The target is a DUF3892 domain-containing protein from Actinomycetes: MAEYEIVCTVQTGCTAGGHILAVGRGGDVLRVDDVYTSMDNGDRYFTDADGRKAYVRKWACTCGVGTLKSAADATLRNNLDSLPLCG

The starting design is a 91-residue minibinder: SEELKILLEKFNKGEILSIEEQIQLLKLIAESSLMKIFRDSLREIIADMEALVKKNGIEGLSEEQRKEIWDIVKNQAIFFQKKYAESLKNQ

Predicted starting complex, target first:
Amino acid sequence: MAEYEIVCTVQTGCTAGGHILAVGRGGDVLRVDDVYTSMDNGDRYFTDADGRKAYVRKWACTCGVGTLKSAADATLRNNLDSLPLCG
Amino acid sequence: SEELKILLEKFNKGEILSIEEQIQLLKLIAESSLMKIFRDSLREIIADMEALVKKNGIEGLSEEQRKEIWDIVKNQAIFFQKKYAESLKNQ
Repeated sequence: MAEYEIVCTVQTGCTAGGHILAVGRGGDVLRVDDVYTSMDNGDRYFTDADGRKAYVRKWACTCGVGTLKSAADATLRNNLDSLPLCG
Repeated sequence: SEELKILLEKFNKGEILSIEEQIQLLKLIAESSLMKIFRDSLREIIADMEALVKKNGIEGLSEEQRKEIWDIVKNQAIFFQKKYAESLKNQ
């Protein structure tokens, strides 16, 4: 079991306006499917904004695909959208 | 389940759901077999919503908090109904 910080995202357009397609961790860019597999194997993913750590969750985009969501304990917002784009 | 059908019909007709009805709808969606991949995440979000309501009371929720809850519930209801329709095509 490892913990990885997500530091950037790759987003794509969709009928719901867009969703996260991939994320950057420690120099690697992983697609959501690979992150799901990693999570199923016991790995955890988080964001850290100004010392505020928030864990990443599997999430359903209304366009019909699975994506990722991160939220602080006291909010329902997706903190992943505040990260810079990868690359 | 019968309660899920009732709440979805209300949602689809554009009727206003109370915060309690919104959270209950999300709970029922989370326990559907169609949502297995997302169940743990939905349970965590539901727990966050319930904690927010416990802390502030229904009357004490801000407009922003109400919108955030509604946006999540609406989006998951739309996703769930798409998956349900797809499951019927595969029968």

The site centers on the target's strand from Arg57 to Cys61, the loop at Thr62 and Cys63, and the next strand from Gly64 to Gly66. The binder meets it with its third and fourth helices, placing hydrophobic side chains around the target's Trp59 and acidic ones near its Arg57. Every structure and effect on binding here is a prediction, presumably a sensible one, and none has been measured. Each candidate is made from the best design so far, called the parent sequence, and compared with it.

## Candidate 1

What do the binder mutations Phe38Leu and Ile69Gly do?

The candidate is inferior by the score and is dropped. No reliable complex is predicted. The binder's Phe38 originally rests against target residues Lys58, Trp59, Ala60 and Gly66, a patch that leucine may cover poorly. Its Ile69 only grazes the target, but glycine there could destabilize the fourth helix.

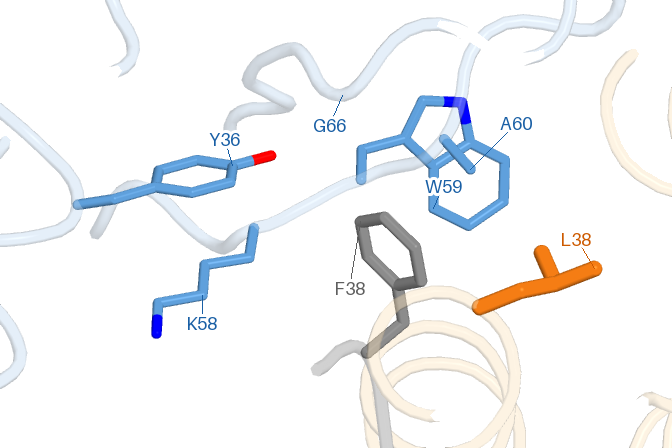
Phe38Leu, with the old side chain gray, the new one orange, and target residues including Lys58, Trp59 and Ala60 blue. Only one of the repeated predictions is pictured each time, with dashes for its possible hydrogen bonds; the discussion ignores those that don't recur across predictions.

## Candidate 2

How does the binder fare with Asp48Leu and Met49Phe?

By the score it is inferior, so the parent sequence stays. Its placement becomes uncertain. Leucine cannot keep Asp48's salt bridge to the target's Arg57, and phenylalanine adds bulk where Met49 only brushes the target's Leu76. Either could be responsible.

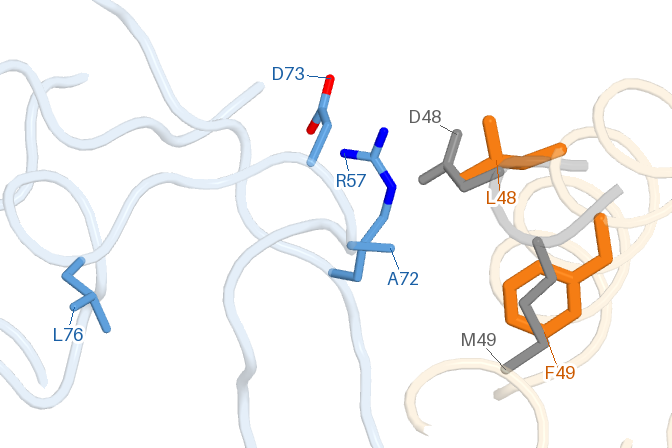
Asp48Leu and Met49Phe beside target residues Arg57 and Leu76.

## Candidate 3

What follows from Leu42Asn with Asn75Glu?

This pair proves inferior and is discarded. The binder's Leu42 and Asn75 lie against the target's Trp59 and Thr62, respectively. Polar asparagine may suit the tryptophan ring less than leucine does, though there is no dependable model of the candidate to confirm it.

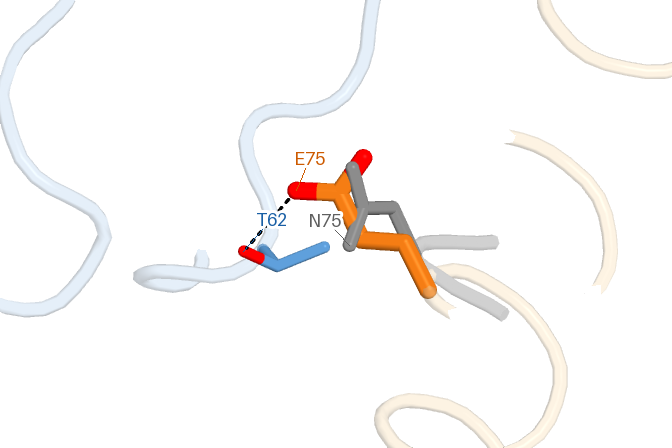
Asn75Glu beside the target's Thr62.

## Candidate 4

How do Ser41Asp and Phe79Tyr compare with the original residues?

Together they are superior by the score, and both enter the parent sequence. Like serine, Asp41 touches the target's Arg57 and hydrogen-bonds to its Lys58 backbone, but it also packs against Lys58. A negative charge plausibly suits these two basic neighbors. Tyr79 keeps the ring contacts with the target's Ala60 and Gly64, and its share of the gain cannot be separated.

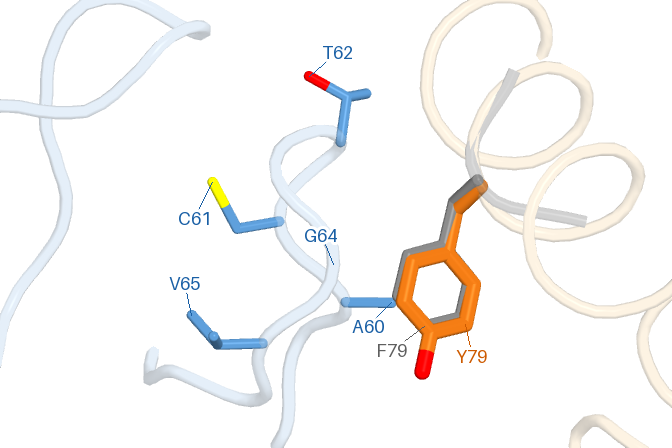
Phe79Tyr with target residues Ala60, Thr62 and Gly64.

## Candidate 5

What happens with Asp41Tyr and Gln76Ile?

The result is far inferior, and neither is kept. The complex cannot be modelled with confidence. Tyrosine removes the charge beside the target's Arg57 and Lys58. The binder's Gln76 touches target Trp59 and hydrogen-bonds to the backbone of target Ala60, a bond no isoleucine side chain can make.

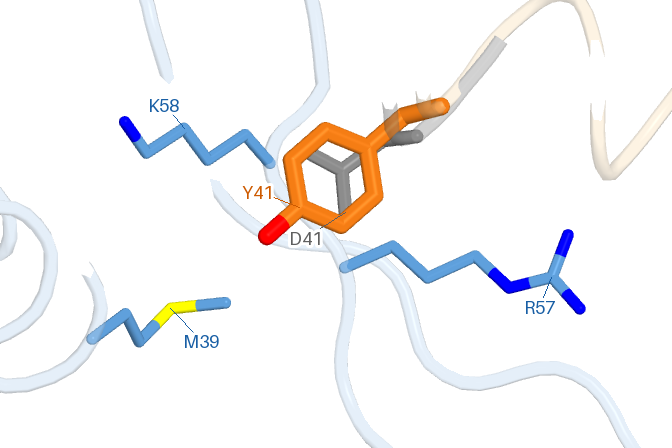
Asp41Tyr near target residues Met39, Arg57 and Lys58.

## Candidate 6

Where do Asp41Ser and Lys82Ile leave the design?

They leave it inferior by the score, and the parent sequence stands. Ser41 keeps the backbone hydrogen bond to the target's Lys58 but loses the packing there. Ile82 hardly reaches the target's Thr62, whose backbone Lys82 hydrogen-bonds to. A contact gained between binder Leu42 and target Trp59 apparently does not compensate.

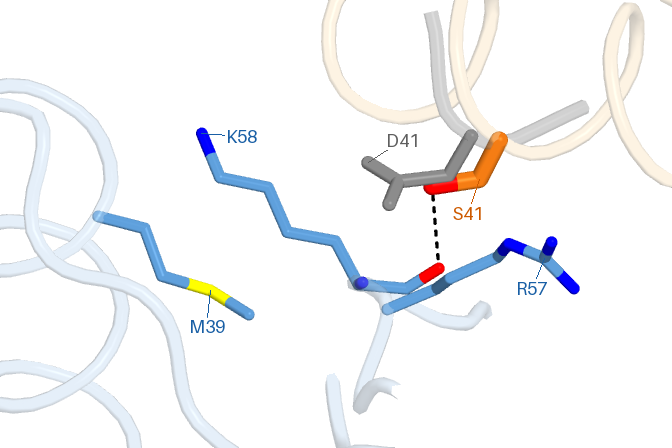
Asp41Ser near target residues Met39, Arg57 and Lys58.

## Candidate 7

What is the effect of Ile45Val with Ile78Glu?

This candidate is superior and becomes the parent sequence. Val45 still meets the target's Arg57 and Trp59, and Glu78 its Thr62. Elsewhere, binder residues Leu42 and Ile69 gain contacts with the target's Trp59 and Leu76, respectively. At target Thr62, the binder's Asn75 trades packing for a hydrogen bond, while its Lys82 loses one. The helices may settle differently, but no single contact explains the gain.

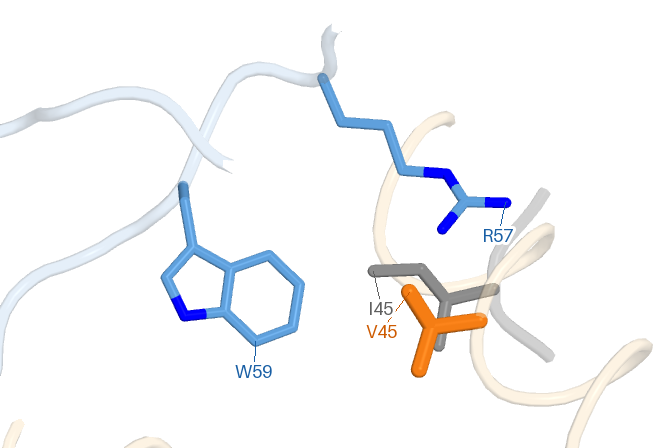
Ile45Val with the target's Arg57 and Trp59.

## Candidate 8

How does the design respond to Phe38Tyr and Asp41Trp?

It is far inferior by the score, so both are rejected. No trustworthy arrangement emerges. In the parent sequence, Phe38 nestles among the target's Tyr36, Lys58, Trp59, Ala60 and Gly66, where an added hydroxyl may not fit. Tryptophan at 41 meanwhile replaces a small acid with a large neutral ring.

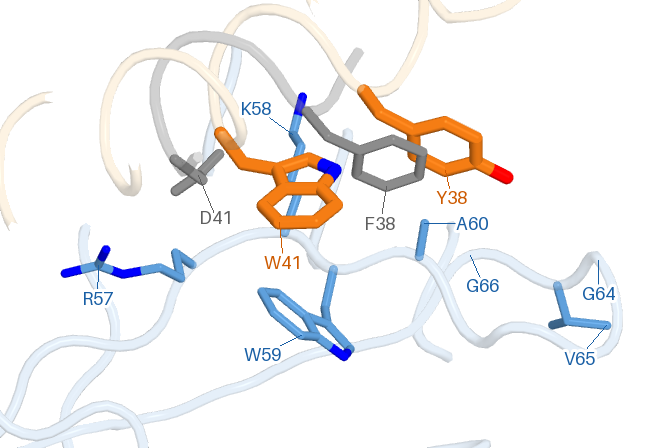
Phe38Tyr and Asp41Trp with target residues Arg57, Lys58, Trp59 and Gly66.

## Candidate 9

What comes of Asp41Ser and Tyr79Phe?

Restoring these starting residues is inferior, so Asp41 and Tyr79 remain. Serine again loses packing against the target's Lys58, while Phe79 keeps the same partners as tyrosine. Binder residues Met49 and Ile69 also lose the target's Leu76, and binder Glu64 loses its salt bridge to target Arg77. This supports Asp41 and Tyr79 as a pair without separating them.

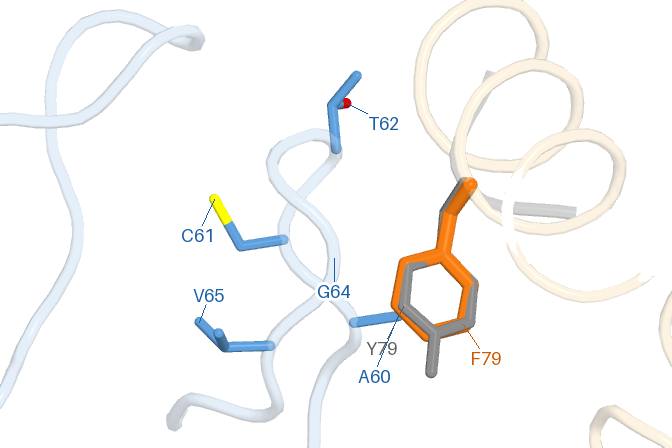
Tyr79Phe with target residues Ala60, Thr62 and Gly64.

## Candidate 10

What about Phe38Val together with Glu78Gln?

By the score this is far inferior, and it is set aside. The prediction gives no clear placement. Valine probably cannot fill the space Phe38 occupies beside the target's Trp59, and its branching suits helices poorly. Glutamine also removes a charge next to the target's Thr62.

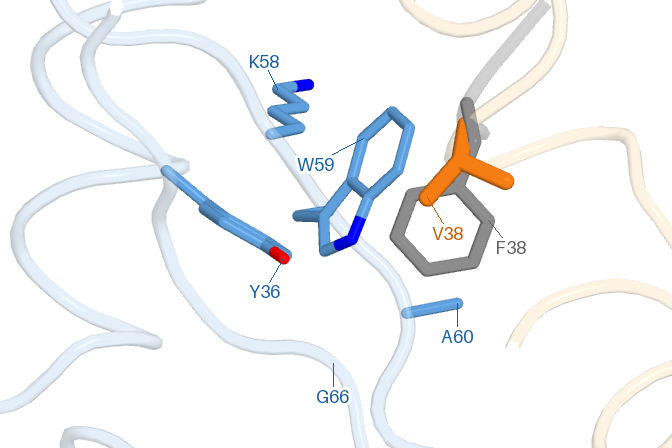
Phe38Val among target residues Tyr36, Lys58, Trp59, Ala60 and Gly66.

## Candidate 11

How do Asp41Arg and Lys82Ala fare?

They are far inferior to the parent sequence, which is retained. The modelled complex is unreliable, but arginine would bring a long, positive side chain up to the target's Arg57 and Lys58, inviting repulsion. Alanine would probably give up Lys82's contact with the target's Cys63.

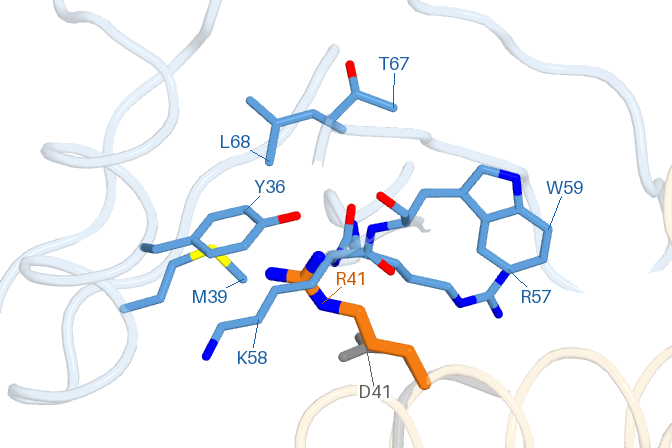
Asp41Arg, laid onto the earlier design's pose, near target residues Arg57, Lys58 and Trp59.

## Candidate 12

What results from Glu78Ile and Lys82Ile?

An inferior candidate results, and it is not carried forward. Ile78 still touches the target's Thr62, but Ile82 only skims that residue, whereas lysine rests on target Cys63. The binder's Asn75 exchanges its hydrogen bonds to Thr62 for packing, and its Ile69 loses target Leu76. Polar side chains may suit this loop better.

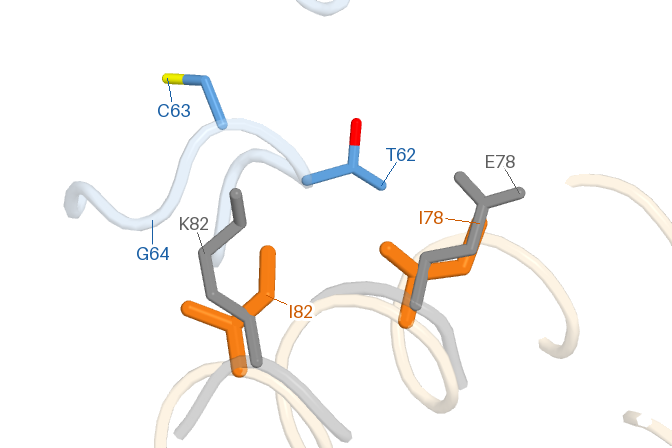
Lys82Ile and Glu78Ile beside target residues Thr62, Cys63 and Gly64.

## Candidate 13

How do Asp41Ser and Lys82Ile behave in the current parent sequence?

The pair is again inferior by the score and is dropped. Packing against the target's Lys58 and Cys63 disappears, as does binder Ile69's contact with target Leu76. The penalty thus holds in two backgrounds, though either mutation could cause it.

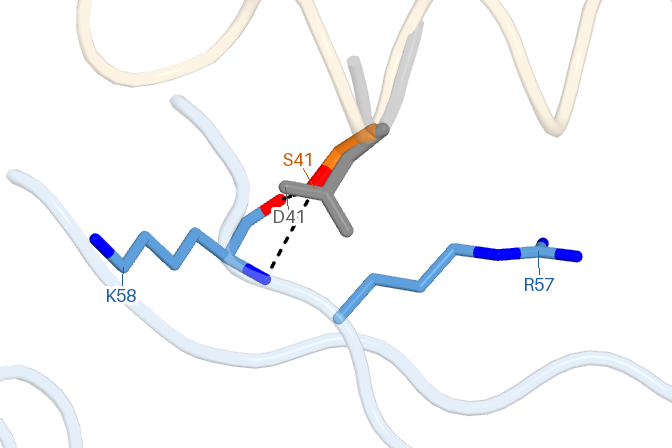
Asp41Ser with the target's Arg57 and Lys58.

## Candidate 14

What do Asp41Tyr and Asp48His bring?

The candidate is far inferior, leaving the parent sequence unchanged. No convincing complex is predicted. Both mutations remove acids that contact the target's Arg57, and histidine, being mostly neutral, is probably a poor substitute in Asp48's salt bridge.

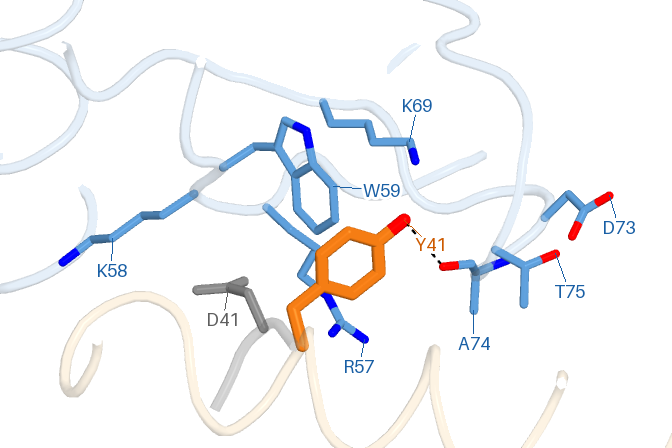
Asp41Tyr near target residues Arg57, Lys58 and Trp59.

## Candidate 15

Where does Asp48Glu with Ser87Ala stand?

It is superior by the score, and both mutations are kept. Glu48 preserves the salt bridge to the target's Arg57 with a longer reach. Position 87 has no lasting target contact before or after, but both new residues favor helices more than the old ones, which may help. The binder's Lys82 gains contact with target Gly64, while its Glu64 and Glu68 lose salt bridges to target Arg77 and its Ile69 loses target Leu76.

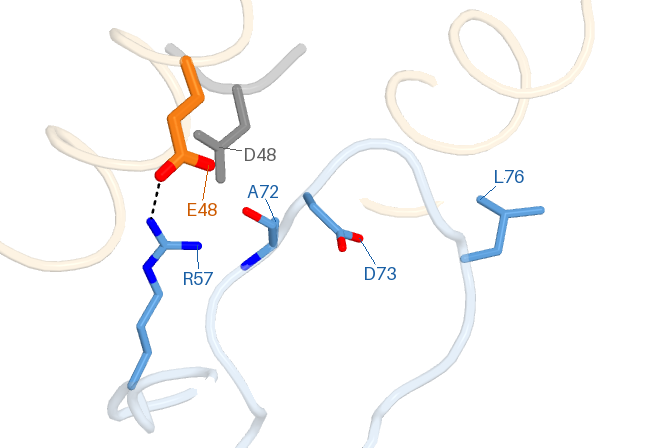
Asp48Glu with target residues Arg57, Ala72 and Leu76.

## Candidate 16

What changes with Glu68Tyr and Lys89Ala?

The design comes out superior and becomes the parent sequence. Glu68 touches the target's Leu76, whereas Tyr68 reaches its Ala72 as well, so the ring may cover this nonpolar patch better. Neither residue at binder position 89 holds a target contact, although an indirect contribution is possible.

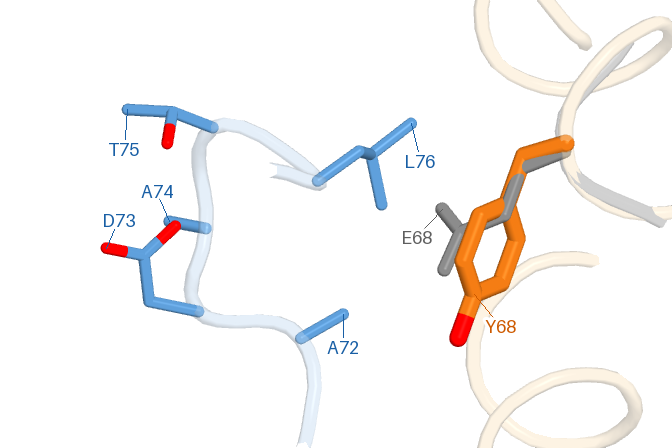
Glu68Tyr beside target residues Ala72 through Leu76.

## Candidate 17

How does the binder fare with Val45Met and Gln76Tyr?

By the score it is superior, and both are adopted. Met45 keeps valine's contacts with the target's Arg57 and Trp59. Tyr76 retains glutamine's contact with Trp59 and its hydrogen bond to the target's Ala60 backbone, and adds packing against Ala60. The binder's Asn75 now also touches Trp59 and bonds to that backbone, while its Leu42 loses Trp59. Fuller coverage of this strand may explain the gain.

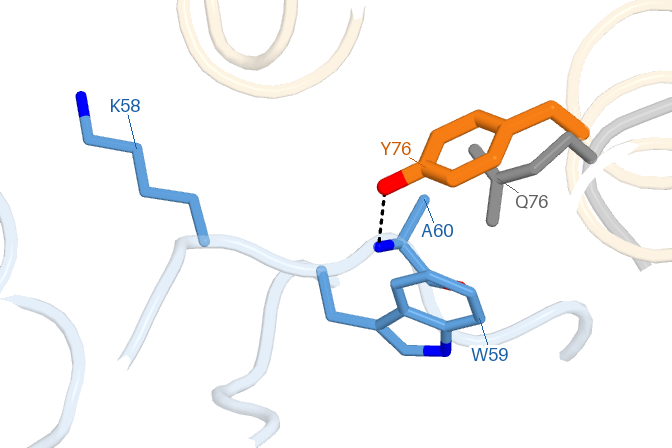
Gln76Tyr with target residues Lys58, Trp59 and Ala60.

## The design and its target

Candidate 17 is the best overall, far superior to the start by the score: SEELKILLEKFNKGEILSIEEQIQLLKLIAESSLMKIFRDDLREMIAEMEALVKKNGIEGLSEEQRKYIWDIVKNYAEYFQKKYAEALANQ

It carries Ser41Asp, Ile45Met, Asp48Glu, Glu68Tyr, Gln76Tyr, Ile78Glu, Phe79Tyr, Ser87Ala and Lys89Ala, and its interface is predicted with confidence.

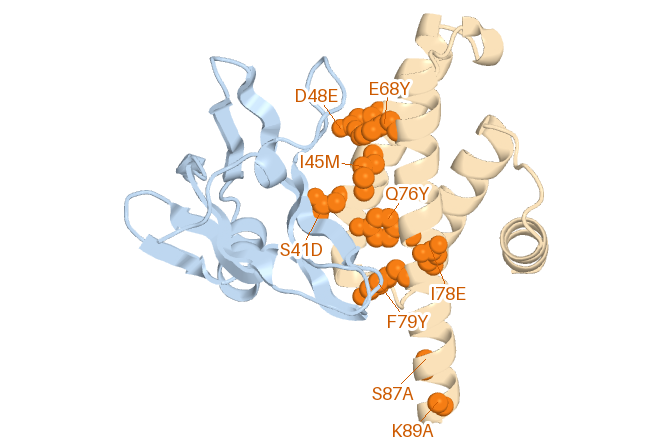
The final complex, with the target pale blue, the binder pale orange, and side chains that differ from the start as orange spheres.

Because the mutations come in pairs, preferences at single positions are inferences. The predictions favor covering the target's Trp59 with binder residues Phe38, Met45, Ile72 and Tyr76, and meeting its Arg57 and Lys58 with acids at binder positions 41, 44 and 48. They also favor hydrogen-bonding side chains at binder positions 75 and 76, facing the target's Ala60 backbone. Near the target's Gly64, the favored design has an aromatic ring at 79 and lysines at 82 and 83. The binder's Tyr68 and Glu78 arrive in superior candidates but are not among the final model's main contacts, so their roles are less certain.

The predictions disfavor designs that replace the binder's Phe38 with leucine, valine or tyrosine, put a bulky or positive residue at 41, remove the acid at 48, or exchange Lys82 for isoleucine or alanine.